# Designing a minibinder for a cytochrome b5 heme-binding domain protein

A tryptophan, with phenylalanines and tyrosines nearby, marks the binding site on this cytochrome b5 heme-binding domain-containing protein from Symbiodiniaceae. All structures and outcomes here come from structure prediction, and no binding has been measured.

Target: MGWFQRARESLFSVTGISTVCLFAASWFLATDLIRDYLAAKRASARRALEDQMRVQPRVWSAHELAPFDGSDPSKPILIGVDGEVFNVWRGRDFYGSNGPYGMFAGKDATRYFAKQVVTLEEDDGKDLTEEEKDNMKSWKEFLRYKYDFAGTLA

Starting binder: MDLKAKVKEMIEELARRARKNGGKVSGKEVFQLFRMLEQLQDENDFGFSDFSPEELDAIKLIARAQ

The two are predicted to dock like this:
Amino acid sequence: MGWFQRARESLFSVTGISTVCLFAASWFLATDLIRDYLAAKRASARRALEDQMRVQPRVWSAHELAPFDGSDPSKPILIGVDGEVFNVWRGRDFYGSNGPYGMFAGKDATRYFAKQVVTLEEDDGKDLTEEEKDNMKSWKEFLRYKYDFAGTLA
Amino acid sequence: MDLKAKVKEMIEELARRARKNGGKVSGKEVFQLFRMLEQLQDENDFGFSDFSPEELDAIKLIARAQ
Repeated sequence: MGWFQRARESLFSVTGISTVCLFAASWFLATDLIRDYLAAKRASARRALEDQMRVQPRVWSAHELAPFDGSDPSKPILIGVDGEVFNVWRGRDFYGSNGPYGMFAGKDATRYFAKQVVTLEEDDGKDLTEEEKDNMKSWKEFLRYKYDFAGTLA
Repeated sequence: MDLKAKVKEMIEELARRARKNGGKVSGKEVFQLFRMLEQLQDENDFGFSDFSPEELDAIKLIARAQ
């Protein structure tokens, strides 16, 4: 009598554990699939937005850069450094209006990078020293590596 | 020490100097931090969402403390 009841209770316990394991496995699989799907969808949306922000290389004046200062989220963000223009929209967390480098966006930023300053109020306008040119060129090479080329500055 | 740890340590140090009465941070150090932040973003698709609000405030403080 007792061993029949223990066997029946063991079968119910095994069935209960098996059911819980199946739900747990299904939940892990479902959450993995959902996470992968959402990641792929975010990546696709990001690529589409990046394509929308592409700029054909051209010759720019400093004045023509002004609208591309991050104030309009539908436009790319452009900076000028050492006669070259870069599309820094991928770095919009930094170069956007609320970013720590927002002062560089939409302008010729050569002297900011050369002098390593966030304001030019005390800038004397004199020719850059060799050290200042080296600073600026180091930054230009970094920007060229990281960001898309958008042309030259007239 | 990895780049993320270096960046967070540098933020703490520079923010501490900027918060002192009349404290300043050299432009060279500010731009070194900027470059390291950009490298960190590039390596990990890392964004400002990966910093605490206190760290974001510190970065902005450092940028203005020249």

Below, residues numbered up to 66 are the binder's, and those from 90 upward are the target's. The binder's second helix lays Phe31 and Arg35 against Trp139, Phe34 against Pro100 and Tyr101, and Glu38 among Phe94, Tyr95, Phe142 and Lys146. Each variant is built from the current lead, initially this design, and compared with it.

## E38Q and S52T

What follows from E38Q with S52T? The variant is predicted to bind better and becomes the current lead. Gln38 gives up the salt bridge to Lys146 but keeps hydrogen bonds to Tyr95 and Tyr147. A neutral amide may suit these aromatic surroundings, although Thr52, which lies off the interface, could also contribute.

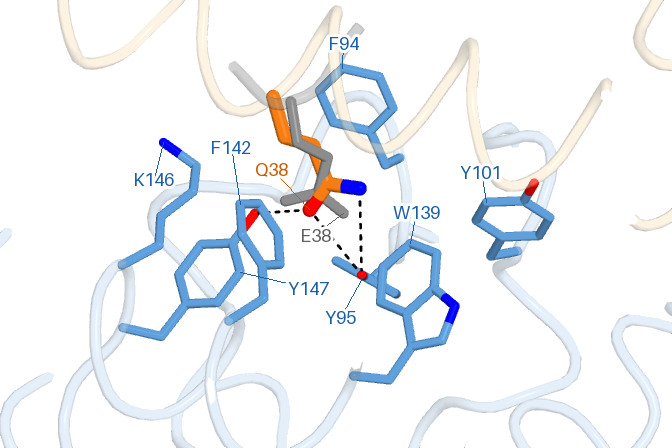
E38Q among target Phe94, Tyr95, Phe142, Lys146 and Tyr147, with the old side chain gray, the new one orange and the target blue. Dashes in these pictures mark polar contacts in a single prediction; the discussion ignores those that don't recur across predictions.

## R35G and A63M

How do R35G and A63M fare? Predicted binding is worse. Met63 sits more fully against Pro100, but Gly35 trades arginine's hydrogen bond to Ser138 and contact with Trp139 and Phe142 for a backbone bond to Tyr101. Glycine may also loosen the helix.

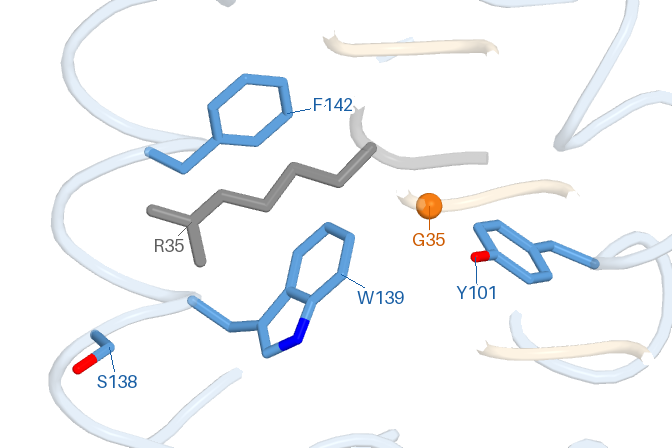
R35G beside target Tyr101, Ser138, Trp139 and Phe142.

## K28R and F34W

What do K28R and F34W do? The pair is predicted to bind worse. Arg28 leaves Gln116 for a salt bridge with Glu131, while Trp34 meets the same Phe94, Pro100 and Tyr101 as phenylalanine. These contacts do not explain the decline.

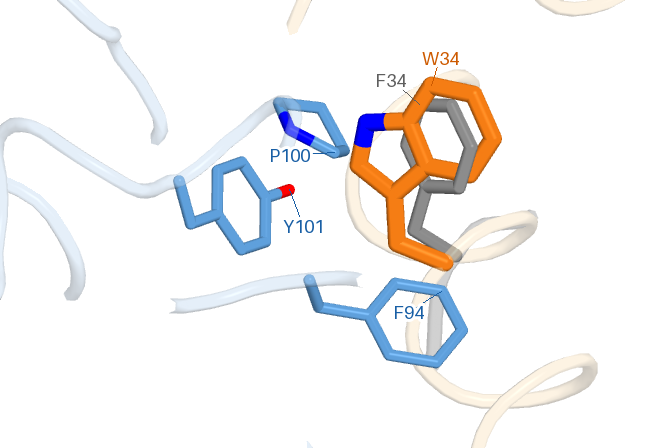
F34W beside target Phe94, Pro100 and Tyr101.

## V30E, R35L and D42S

What happens with V30E, R35L and D42S? The variant is predicted to bind far worse, with no reliable placement on the target. Leucine cannot supply Arg35's hydrogen bond to Ser138, and Glu30 adds charge where valine grazed Tyr101. Ser42 also removes an acid near Arg90 and Lys146, so the cause is uncertain.

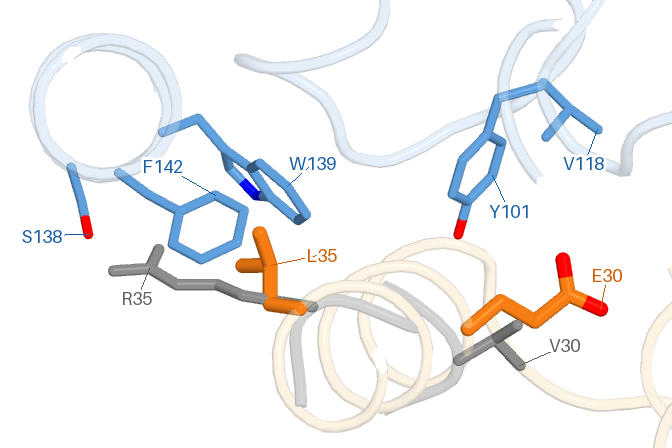
R35L and V30E overlaid on the earlier pose, near target Tyr101, Val118, Ser138, Trp139 and Phe142.

## F31Y, Q38P and F48L

Where do F31Y, Q38P and F48L lead? Binding is predicted to be far worse. The binder moves, and although Tyr31 hydrogen-bonds to the backbone of Tyr112 and Val117 and Leu48 still meets Phe94, Pro38 loses both tyrosine hydrogen bonds. Proline probably distorts the main binding helix.

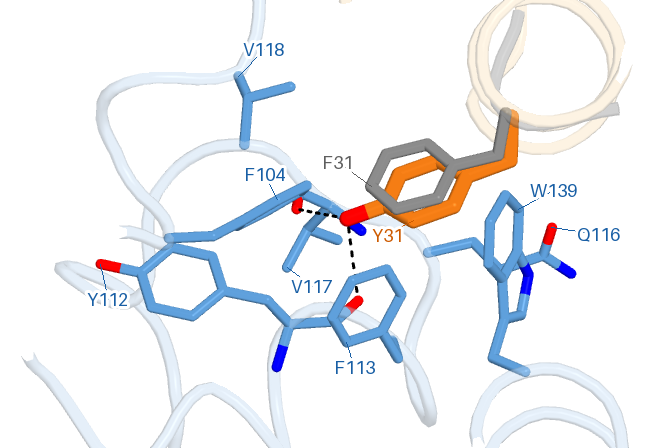
F31Y beside target Phe104, Tyr112, Phe113, Val117 and Trp139.

## F31Y and Q38L

And F31Y with Q38L? Predicted binding is about the same, so the current lead stays. Tyr31 makes the same backbone bonds, while Leu38 drops the bonds to Tyr95 and Tyr147 but still touches Phe94, Phe142 and Lys146. Gains and losses may cancel, and Tyr31 looks an unlikely cause of the previous decline.

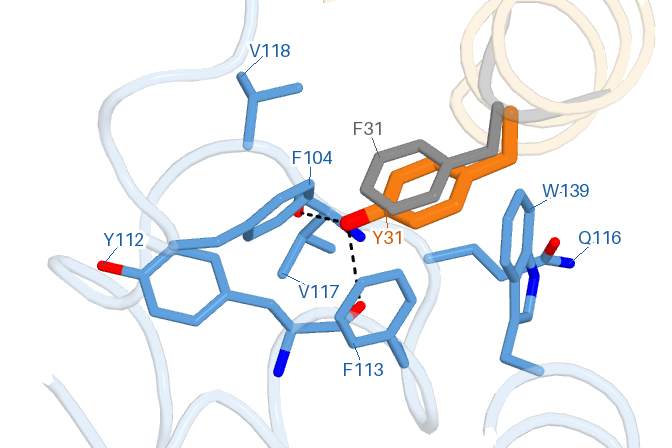
F31Y among target Tyr112, Phe113, Gln116, Val117 and Trp139.

## G27K, F34K and F48R

What comes of G27K, F34K and F48R? The variant is predicted to bind far worse, and its position is unresolved. Phe34 and Phe48 both rested on Phe94, and charged replacements probably suit that nonpolar surface poorly. Lys27 also adds bulk near Gln116.

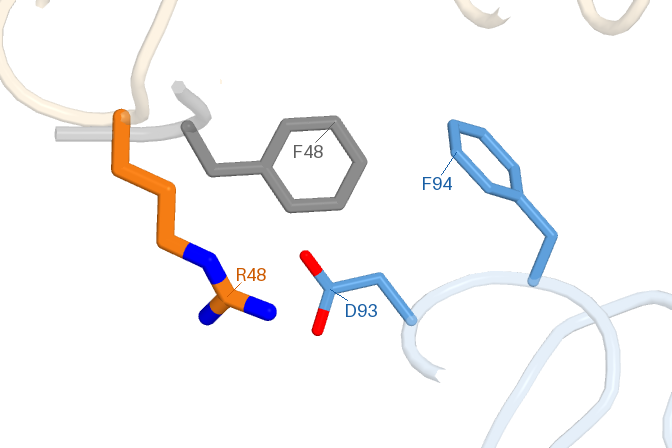
F48R overlaid on the earlier pose, beside target Asp93 and Phe94.

## L37N, D42E and A63Q

How does the binder respond to L37N, D42E and A63Q? It is predicted to bind worse. Asn37 hydrogen-bonds to Tyr101 and Gln63 to the Pro100 backbone, while Glu42 only brushes Lys146. The binder shifts and Phe34 leaves Phe94 and Pro100, so the new bonds may come at the expense of the original fit.

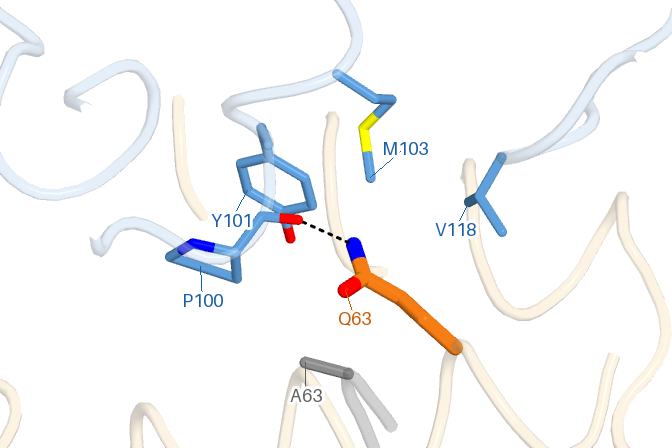
A63Q beside target Pro100, Tyr101, Met103 and Val118.

## R35Y and Q66F

What is the effect of R35Y and Q66F? The prediction is for far worse binding. Phe66 adds Thr119 to its Val118 contact, and Tyr35 still covers Trp139 and Phe142 but lacks the Ser138 bond. Gln38 also loses its close fit against Tyr95, suggesting that the new rings unsettle the interface.

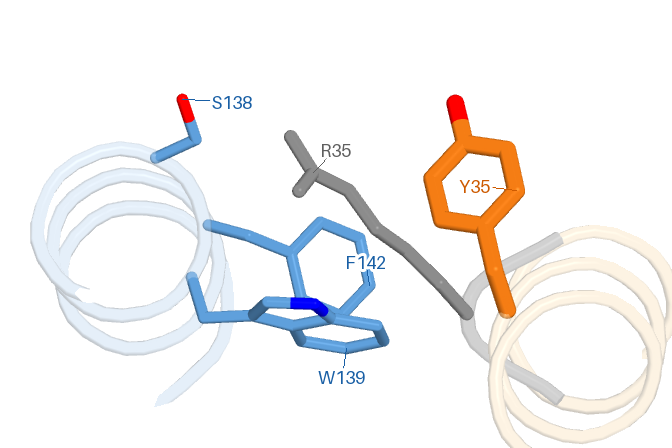
R35Y beside target Ser138, Trp139 and Phe142.

## L37F and Q38F

What about L37F with Q38F? This variant is predicted to bind far worse and has no dependable docked arrangement. Both original residues touched Phe94, where two adjacent rings may be too bulky. Phenylalanine also cannot replace Gln38's side-chain hydrogen bonds.

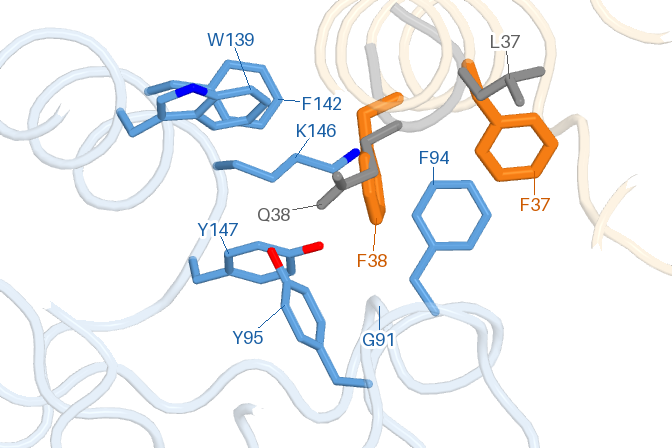
Q38F and L37F near target Phe94, Tyr95, Phe142, Lys146 and Tyr147.

## F31P and F48L

How do F31P and F48L turn out? Predicted binding is far worse, with no clear binding position. Proline removes the ring that nestled among Phe104, Phe113, Val117 and Trp139, and it likely disrupts the helix. The part played by Leu48, replacing a ring on Phe94, cannot be separated.

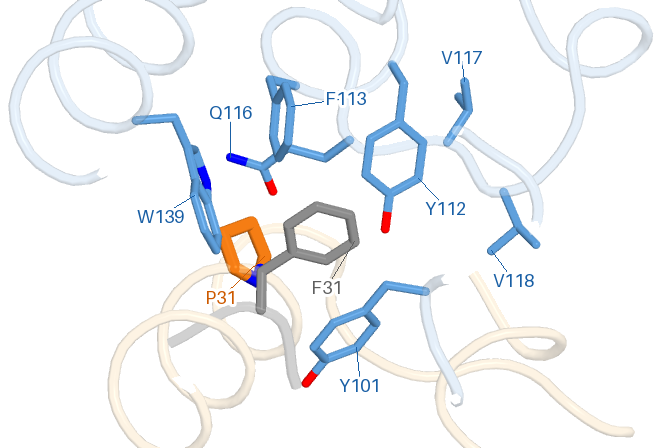
F31P near target Tyr101, Phe113, Gln116, Val117 and Trp139.

## F31L, Q39N and Q66F

What results from F31L, Q39N and Q66F? The trio is predicted to bind far worse. The binder relocates: Leu31 moves toward Ser138 and Phe142, while Phe66 takes over several of Phe31's former partners. Asn39 swaps Phe142 for a hydrogen bond to Lys146, and Gln38 loses contacts. The terminal ring may be competing for position 31's pocket.

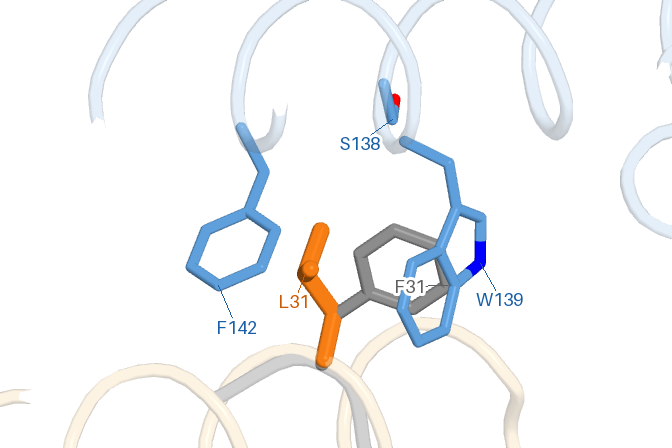
F31L with the old binder overlaid on the new pose, beside target Ser138, Trp139 and Phe142.

## F34Y, D42Y and A63E

What do F34Y, D42Y and A63E bring? Binding is predicted to be far worse. Tyr34 keeps phenylalanine's partners and Tyr42 reaches Tyr145 and Lys146, but Glu63 makes no lasting contact and Gln66 leaves Val118. Such modest contact differences do not account for so large a drop.

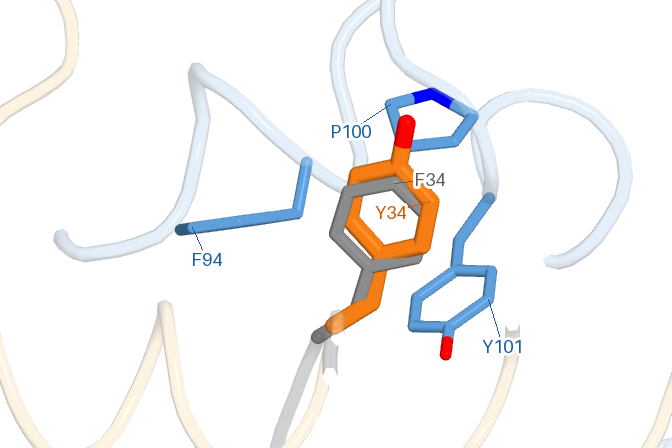
F34Y beside target Phe94, Pro100 and Tyr101.

## R16E, L37M and K60Y

How do R16E, L37M and K60Y compare? The variant is predicted to bind better, and all three changes carry forward. Met37 stays on Phe94, Tyr60 newly grazes Asn98, and Glu16 lies away from the target. Phe48 gains a backbone bond to Asp93. Flexible methionine may let this edge settle, but no single change can be credited.

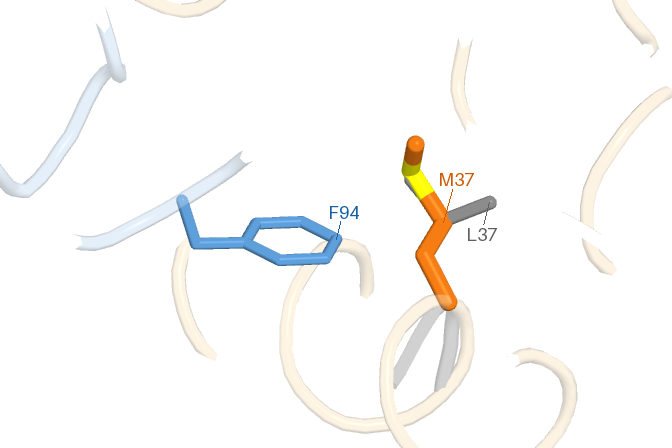
L37M beside target Phe94.

## K28W and Q66V

What happens under K28W and Q66V? Far worse binding is predicted, and the binder cannot be placed with confidence. Tryptophan adds bulk where Lys28 skimmed Gln116, and valine shortens the residue that reached Val118 and removes its amide. Either could be responsible.

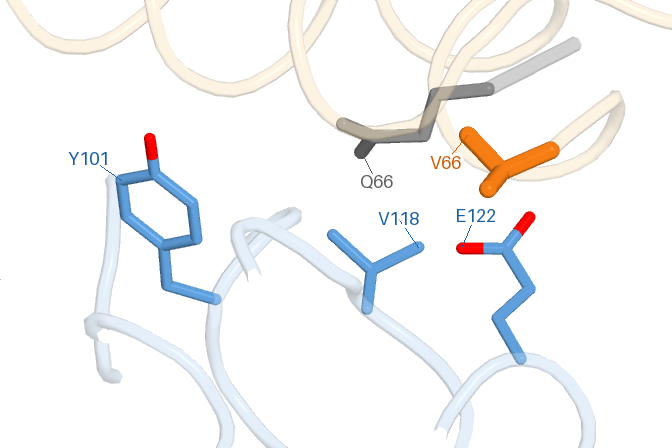
Q66V near target Tyr101, Val118 and Glu122.

## F31V and Q39M

Where do F31V and Q39M leave the design? It is predicted to bind better and becomes the current lead. Val31 retains only Gln116 and Trp139 from phenylalanine's broad pocket, but Met39 extends beyond Phe142 to Tyr145 and Lys146. Tyr60 also settles against Asn98 and Gly99, hydrogen-bonding to the Asn98 backbone. These gains plausibly outweigh the lost ring.

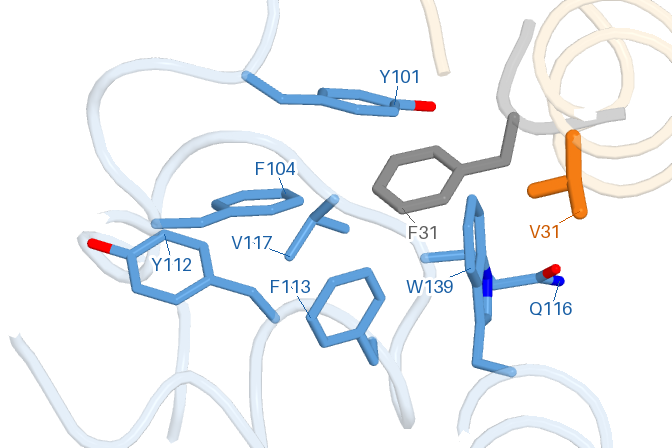
F31V near target Phe104, Phe113, Gln116, Val117 and Trp139.

## V31F and M39I

What do V31F and M39I yield? Predicted binding is essentially unchanged, and neither change is kept. Phe31 refills its pocket, but the shorter Ile39 reaches only Phe142. Asp42 loses its salt bridge to Lys146, and Tyr60 withdraws from Asn98. Gains at one end of the helix appear to offset losses elsewhere.

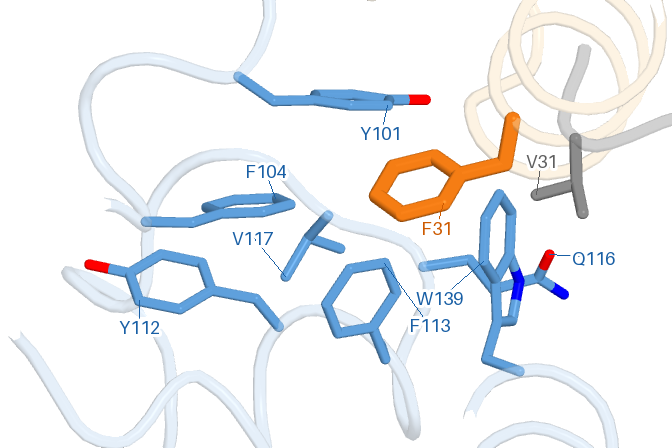
V31F among target Tyr101, Phe104, Phe113, Val117 and Trp139.

## The final design

The best design carries R16E, F31V, L37M, E38Q, Q39M, S52T and K60Y. It is predicted to bind far better than the start, with a confidently modelled interface.

Final binder: MDLKAKVKEMIEELAERARKNGGKVSGKEVVQLFRMMQMLQDENDFGFSDFTPEELDAIYLIARAQ

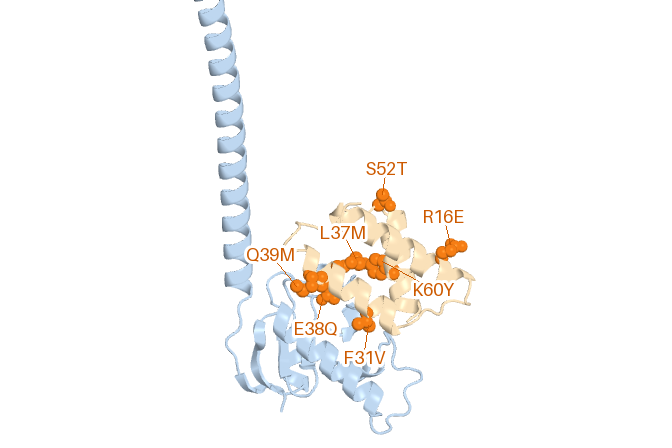
The whole final complex, with the target pale blue, the binder pale orange and side chains that differ from the start as orange spheres.

## What this target wants

The predictions favor an intact helix laid across the target's aromatic residues. Its core is Phe34 on Phe94 and Tyr101, Arg35 spanning Ser138, Trp139 and Phe142, and Gln38 hydrogen-bonding to Tyr95 and Tyr147. Every variant replacing Phe34 or Arg35 is predicted to bind worse, though always with other changes present. Position 38 needs no charge and tolerates leucine alongside Tyr31.

Flexible, nonpolar methionine suits position 37 on Phe94 and position 39 on Phe142 and Tyr145. Position 31 can be aromatic, or valine when paired with Met39. At the edges, the modelled interface uses Asp42 against Arg90 and Lys146, Phe48 on Phe94, Tyr60 and a small Ala63 near Pro100, and Gln66 hydrogen-bonding to Tyr101.

The predictions disfavor proline or glycine in the middle of the binding helix, charges facing Phe94, paired rings at positions 37 and 38, and a hydrophobic final residue. Because changes come in groups, these are tendencies, and extra contacts alone do not ensure better predicted binding.